Stepwise modification of a minibinder against a Bacteroidota DUF1987 protein

The target was a DUF1987 domain-containing protein from Bacteroidota, possibly a single domain of it. The site consisted mostly of loops, with aromatic and other nonpolar side chains alongside a run of aspartates.

Target sequence: MENYSLEASPKTPEIKFDLKQGSLQIKGWSVPENALEFYIPLMDALDKYADIAKPTTKVNIELEYFNTSTSKSIMGVLKKLERIHNGGSEVTVNWHYDKDDEDMLQAMEDYKQVVNIPIQGIVIPDKN

Starting minibinder, 92 residues: MRERIIEKVKKAAKLLLEEVDFENDGRPFTLEDKVLAEALTKEMKRFNNKLGGEESKEIKSEFEDAVVNENLKELEYYAKKYLELVEEVEKQ

The starting binder laid its first two helices across the target's Pro10, Lys11, Trp29, Val31, Glu64 and Tyr65, and across the acidic stretch from Asp98 to Asp103. All structures and binding effects were computed, and none was measured. In each round a script made one or more swaps in the parent, the best design up to that point. Swaps always refer to binder residues.

Round 1 made p.Glu38Asp in helix 2, where the glutamate only grazed the target's Tyr65. In the prediction the mutant looked like a wash, and the parent was kept. The aspartate grazed the same ring, and a few contacts shifted elsewhere. Shortening so peripheral a side chain while keeping its charge probably mattered little.

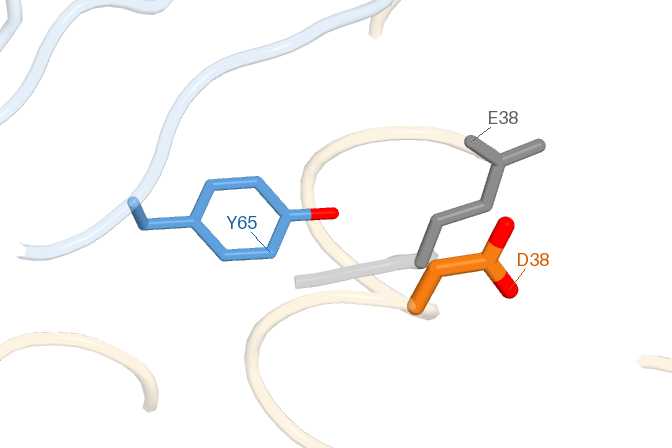
The p.Glu38Asp swap beside target Tyr65, with the old side chain gray, the new one orange and target residues blue, as in all close-ups. In every panel, a dashed line is a polar contact in that particular model; a bond that most other predictions lack is treated as absent in the text.

Round 2 made p.Arg4Lys in helix 1. The arginine lay against the target's Asp98 and Ile124 and formed a salt bridge with Asp98. With this swap, the binder was predicted to hold the target less firmly, and the parent stayed. The variant could not be placed reliably on the target. Since lysine kept the charge, the reach or hydrogen-bonding geometry of arginine's guanidinium group may have been what counted.

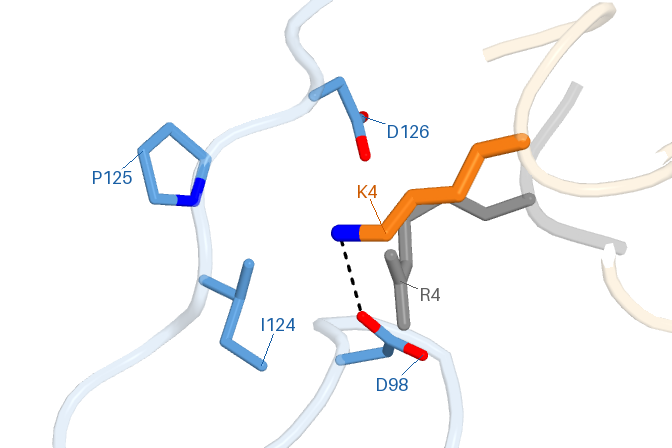
The p.Arg4Lys swap with target Asp98, Ile124, Pro125 and Asp126.

Round 3 made p.Lys11Glu, replacing a helix 1 lysine that rested on the target's Trp29. Predicted affinity went down, and the swap was dropped. No dependable model of the complex emerged. Glutamate offers a shorter nonpolar stem to an indole ring, and its charge may also have been unwelcome at this acidic site.

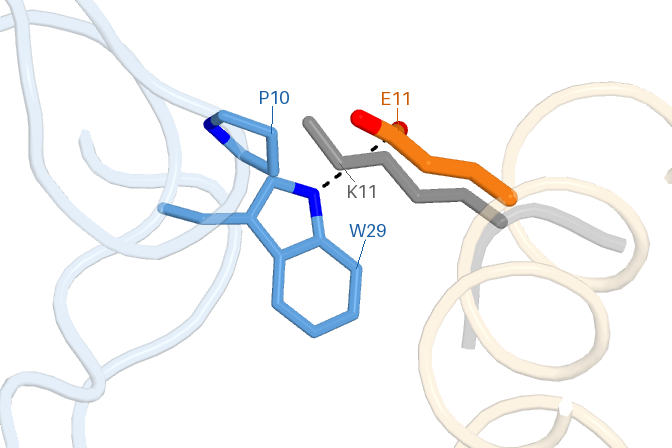
The binder's p.Lys11Glu swap with target Pro10 and Trp29.

Round 4 combined p.Met1Asn + p.Arg46Phe. The N-terminal methionine touched target Asp100 and hydrogen-bonded through its backbone to Asp126. The arginine, in helix 2, formed salt bridges with target Asp98 and Asp100 and leaned on Asp101. Together the changes decreased the binder's computed affinity, and neither was retained. The binding mode was uncertain. Loss of the salt bridges was a plausible cause, but the two swaps were not tested separately.

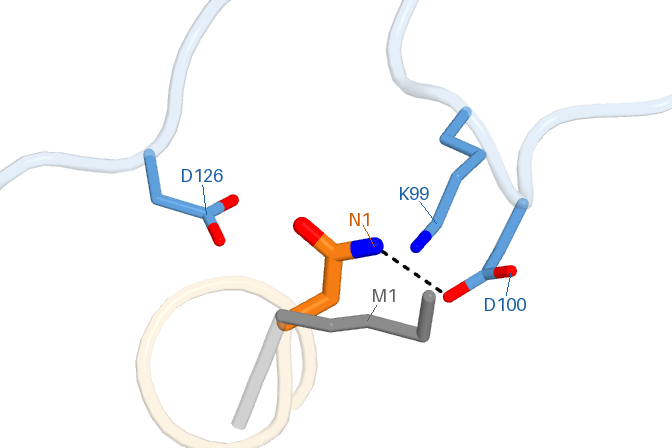
The p.Met1Asn swap with target Lys99, Asp100 and Asp126.

Round 5 made p.Glu19Phe in helix 1, where the glutamate lay along the target's Lys11 and paired with its charge. Swapped into the parent, the phenylalanine boosted predicted binding and was carried forward. Its ring sat against target Pro10 and Lys11. Nonpolar contact with the proline ring and the lysine's methylene groups may have outweighed the lost salt bridge, at least in this parent.

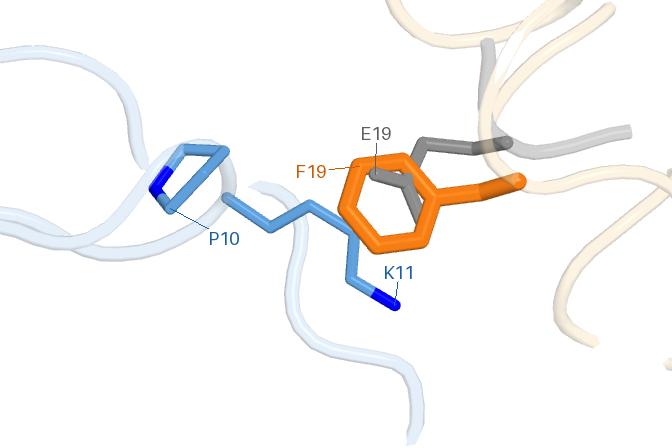
The p.Glu19Phe swap with target Pro10 and Lys11.

Round 6 concerned p.Ala39Gly, at a helix 2 alanine that touched the target's Tyr65. Modelled binding worsened, so the alanine stayed. Glycine only skimmed target Trp29 and Tyr65. The binder's Lys8 also lost its contacts with target Trp29 and Glu64, although the binder's Lys11 gained a salt bridge to Glu64. Removing the methyl group probably loosened the fit, and glycine also tends to destabilize helices.

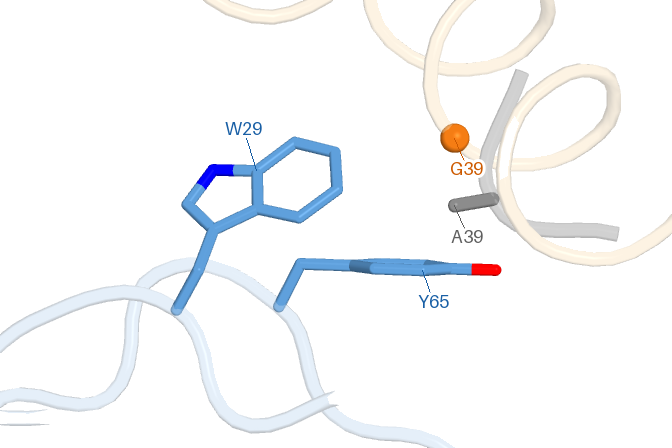
The p.Ala39Gly swap with target Trp29 and Tyr65.

Round 7 combined p.Phe19Tyr + p.Ala39Val. The phenylalanine contacted target Pro10 and Lys11, and the alanine contacted target Tyr65. In the prediction this mutant looked like a large step backward, and it was discarded. No trustworthy arrangement of the two chains was found. A branched valine might have crowded a space suited to alanine, but the tyrosine's added hydroxyl could not be excluded as the cause.

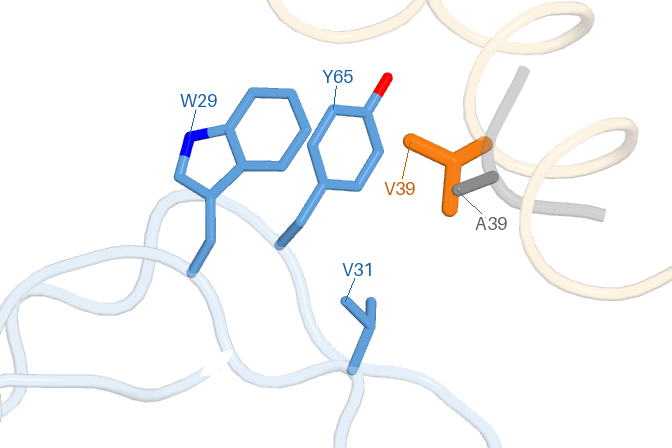
The p.Ala39Val swap with target Trp29, Val31 and Tyr65.

Round 8 made p.Glu32Ile in helix 2. The glutamate formed a salt bridge with target Lys11 but also pressed against the like-charged target Glu33. With isoleucine, the binder was expected to hold the target less firmly, and the parent was kept. The new side chain still touched Glu33, without either charge interaction. Relieving the repulsion apparently did not make up for losing the salt bridge or a polar side chain there.

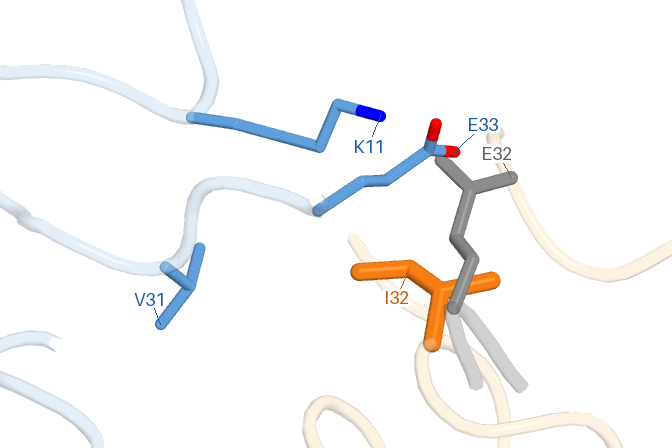
The p.Glu32Ile swap with target Lys11, Val31 and Glu33.

Round 9 made p.Arg4Ser, at the arginine that bridged to target Asp98 and touched Ile124. Predicted affinity fell sharply, and the swap was rejected. Serine made no persistent contact with the target. It was probably too short to reach the aspartate, and it had no charge to offer.

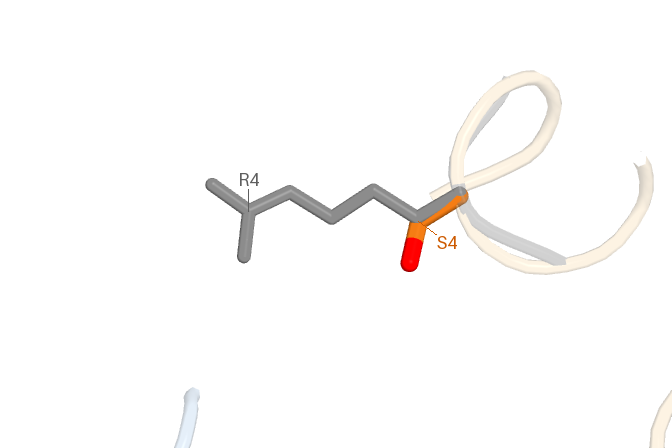
The p.Arg4Ser swap, with the parent laid onto the variant's pose and no target residue near enough to draw.

Round 10 made p.Lys8Glu in helix 1. The lysine lay against target Trp29 and Glu64, hydrogen-bonded to the Glu64 backbone, and formed salt bridges with Asp98 and Asp101. The change greatly decreased the binder's computed affinity and was not kept. The complex could not be modelled with confidence, but placing a carboxylate among the target's own would be expected to turn attraction into repulsion.

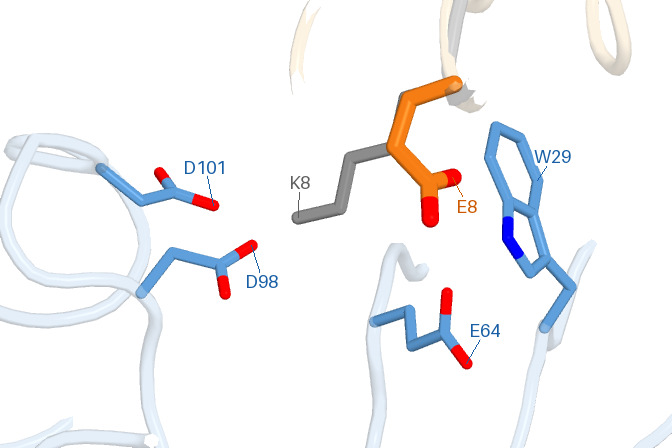
The p.Lys8Glu variant laid onto the parent's pose, with target Trp29, Glu64, Asp98 and Asp101.

Round 11 made p.Lys8Ala, at the same lysine between target Trp29 and the acidic residues. Introduced into the parent, alanine impaired predicted binding, and the lysine stayed. The alanine barely reached Trp29, and the binder's Arg46 no longer rested on target Asp101. The penalty was milder than with glutamate, suggesting that losing the lysine's contacts carried one cost and reversing its charge added another.

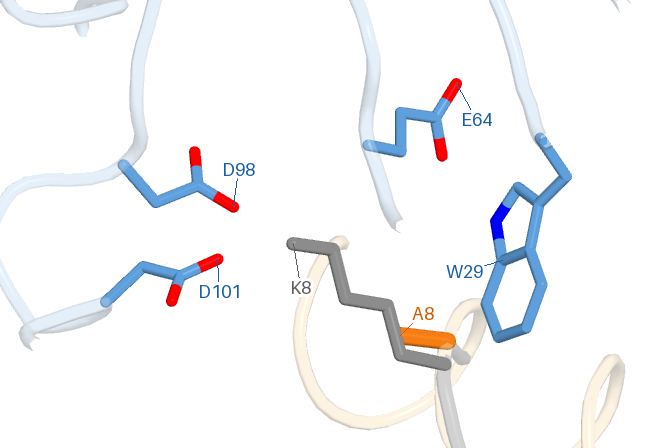
The p.Lys8Ala swap with target Trp29, Glu64, Asp98 and Asp101.

Round 12 concerned p.Arg4Leu, again at the arginine contacting target Asp98 and Ile124. Modelled binding worsened severely, and the parent stood. No reliable pose was obtained. Leucine might have suited the target's isoleucine but could not pair with its aspartate. Alongside the lysine and serine results, this suggested that positive charge mattered here and that arginine presented it best.

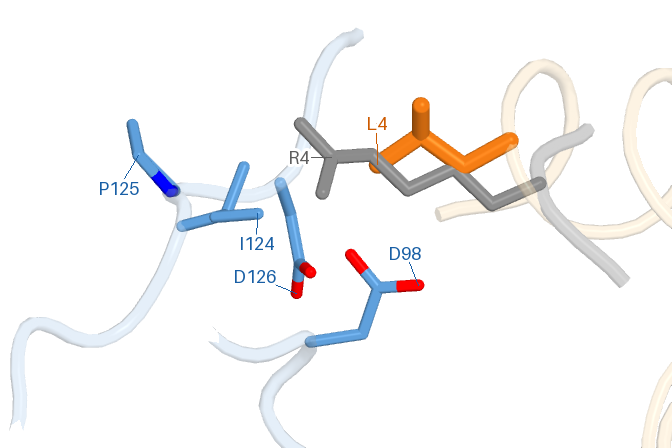
The p.Arg4Leu swap with target Asp98, Ile124, Pro125 and Asp126.

Round 13 made p.Phe19Ser, replacing the ring that lay on target Pro10 and Lys11. With serine, the binder was predicted to hold the target less firmly, so phenylalanine remained. The serine hydrogen-bonded to target Lys11, while the binder's Lys8 lost its hydrogen bond to the target's Glu64 backbone. A small neutral side chain probably offered too little in place of the ring's surface.

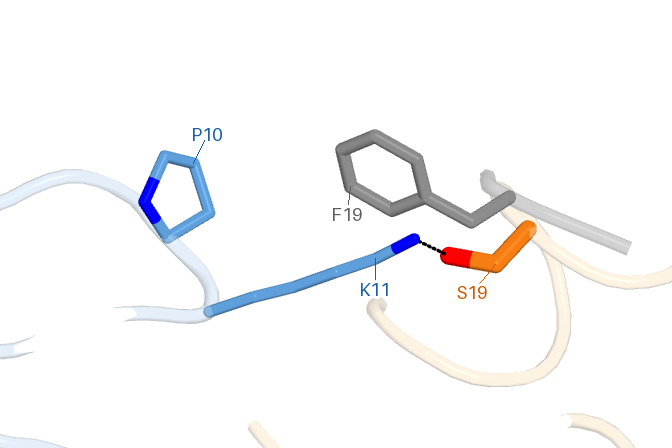
The p.Phe19Ser swap with target Pro10 and Lys11.

Round 14 made p.Lys42Tyr in helix 2, where the lysine touched target Tyr65 and Asp103 but formed no salt bridge in this parent. Predicted affinity went up, and the variant became the parent. The tyrosine fitted against target Tyr65, Asp101 and Asp103 and hydrogen-bonded to Asp101 and the Met104 backbone. New salt bridges joined binder Lys8 to target Glu64 and binder Lys45 to target Asp103. A ring tipped with a hydroxyl seemed well matched to this partly aromatic, partly polar patch.

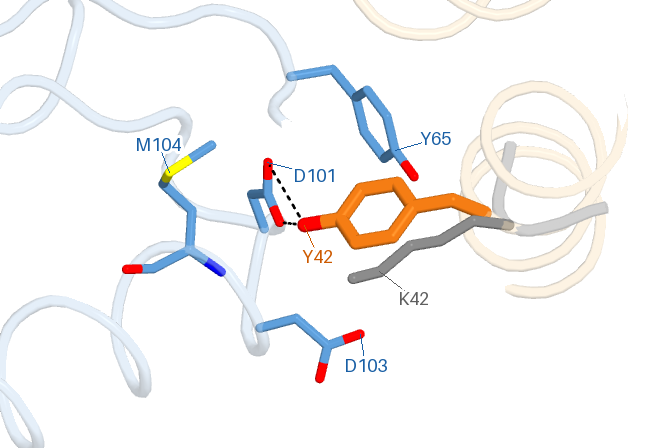
The p.Lys42Tyr swap with target Tyr65, Asp101, Asp103 and Met104.

Round 15 made p.Lys8Leu. The lysine now formed salt bridges with target Glu64 and Asp98, besides touching Trp29 and bonding to the Glu64 backbone. The change decreased the binder's computed affinity by a wide margin and was dropped. Leucine still lay against Trp29 and Glu64 but made none of the polar bonds. Binder Arg4 also left target Ile124, while binder Lys11 paired with Glu64. Nonpolar bulk apparently could not stand in for the lysine's charged tip.

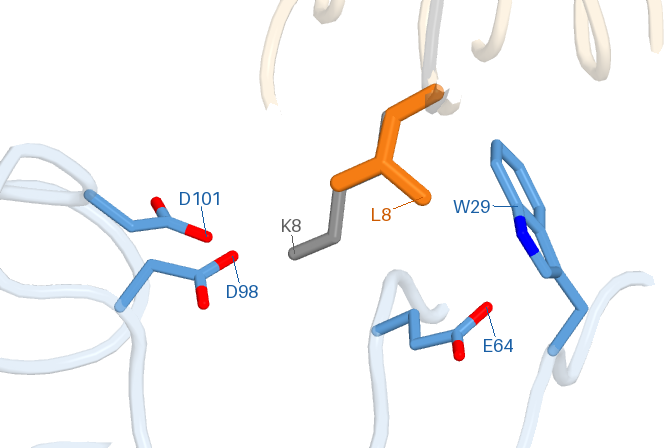
The p.Lys8Leu swap with target Trp29, Glu64, Asp98 and Asp101.

Round 16 made p.Glu43Met, at a helix 2 glutamate resting on target Trp29. Swapped into the parent, methionine strengthened predicted binding and was carried forward. It contacted both Trp29 and Tyr65 of the target. Among other shifts, the binder's Met1 left target Asp100 and Asp126 for Lys127, which also paired with binder Glu3. A flexible, nonpolar thioether probably suited the two aromatic rings better than a carboxylate had.

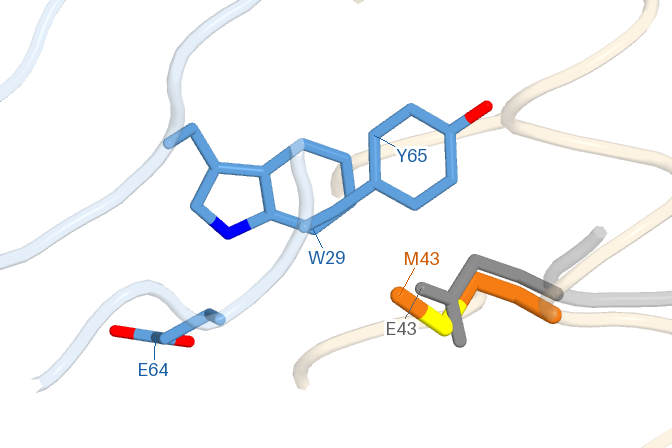
The p.Glu43Met swap with target Trp29, Glu64 and Tyr65.

Round 17 concerned p.Glu3Lys, at the helix 1 glutamate that formed that salt bridge with target Lys127. Modelled binding held about level, and the parent was kept. The lysine only brushed target Asn128. Binder Met1 returned to target Asp100 and Asp126, binder Ile5 met Asp100, and binder Lys50 lost its salt bridge to Asp126. These alternative contacts around the target's tail may have been of similar worth.

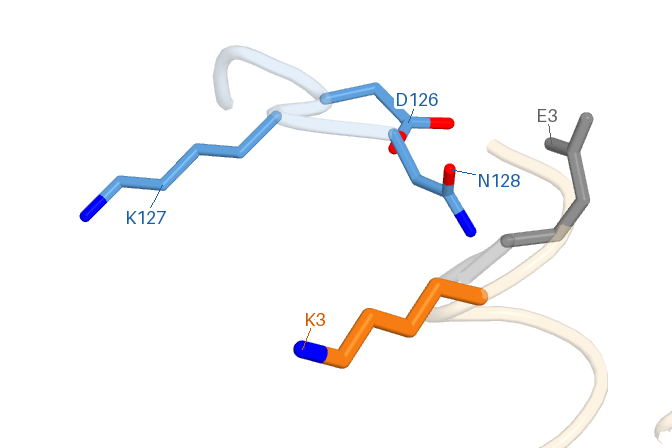
The p.Glu3Lys swap with target Asp126, Lys127 and Asn128.

Round 18 combined p.Glu7Lys + p.Val35Ser. The glutamate, in helix 1, had no lasting target contact, and the valine, in helix 2, touched target Val31. In the prediction the double mutant looked like an improvement, and it became the parent. Binder Ser35 hydrogen-bonded to target Asn67, whereas Lys7 found no steady partner. The binder's N-terminus again shifted from target Lys127 to Asp100 and Asp126. The new hydrogen bond, a more positive charge near an acidic target, or both could have helped, and neither swap could be credited alone.

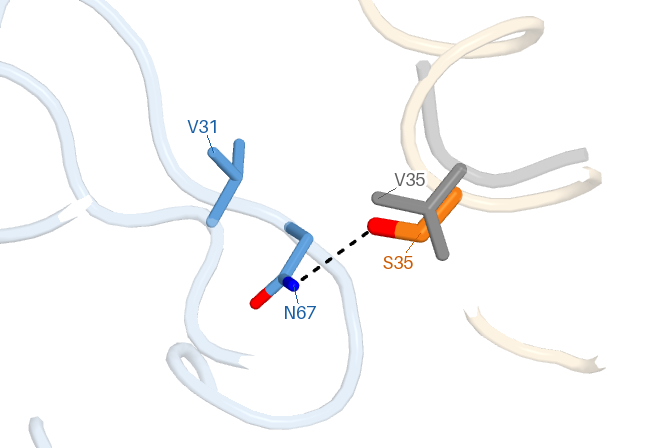
The p.Val35Ser swap with target Val31 and Asn67.

Round 19 made p.Phe19Glu, restoring the starting residue where the ring now touched only target Lys11. With glutamate, the binder was predicted to hold the target about as firmly, and the parent stayed. The glutamate regained its salt bridge to that lysine, and the binder's own Lys11 settled against target Pro10. The ring's earlier advantage may have depended on its Pro10 contact, which this parent lacked.

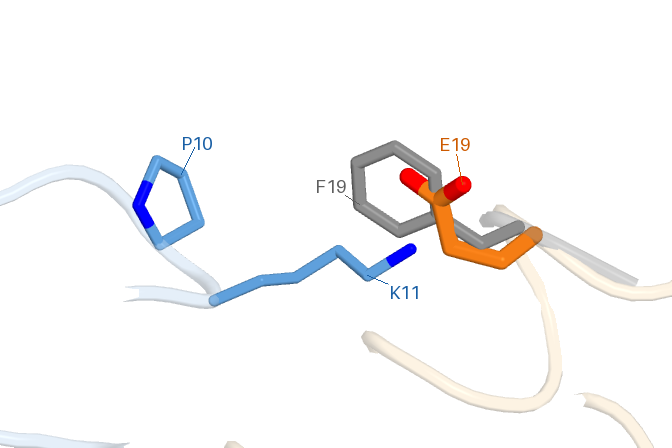
The p.Phe19Glu swap with target Pro10 and Lys11.

The best design overall came from round 18 and carried p.Glu7Lys + p.Glu19Phe + p.Val35Ser + p.Lys42Tyr + p.Glu43Met. It was predicted to bind far better than the starting design, and its interface was modelled with confidence.

Final sequence: MRERIIKKVKKAAKLLLEFVDFENDGRPFTLEDKSLAEALTYMMKRFNNKLGGEESKEIKSEFEDAVVNENLKELEYYAKKYLELVEEVEKQ

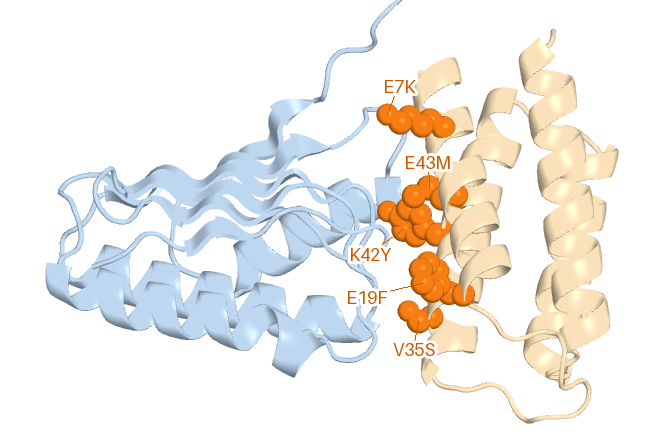
The whole final complex, with the target pale blue, the binder pale orange and the side chains that differ from the start as orange spheres.

Taken together, the predictions favored a binder that met the target's acidic residues with long, positively charged side chains. Binder Arg4, paired with target Asp98, and binder Lys8, paired with target Glu64 and Asp98, tolerated none of the replacements tried, not even lysine for arginine. Binder Arg46 and Lys45 extended this network across the aspartates, although neither was tested alone. Around the target's Trp29 and Tyr65, the predictions favored methionine at binder position 43, alanine at 39, lysine at 11, and a tyrosine at 42 that could both pack and hydrogen-bond.

Elsewhere, binder position 19 did well with phenylalanine, equally well with glutamate in the final background, and worse with serine. Glutamate was preferred to isoleucine at 32, and Lys7 and Ser35 were supported only as a pair. Positions 3 and 38 were indifferent to the swaps tried. The predictions argued against neutral residues at 4 and 8, acidic residues at 8, 11 and 43, glycine at 39 and, less certainly, a branched side chain there.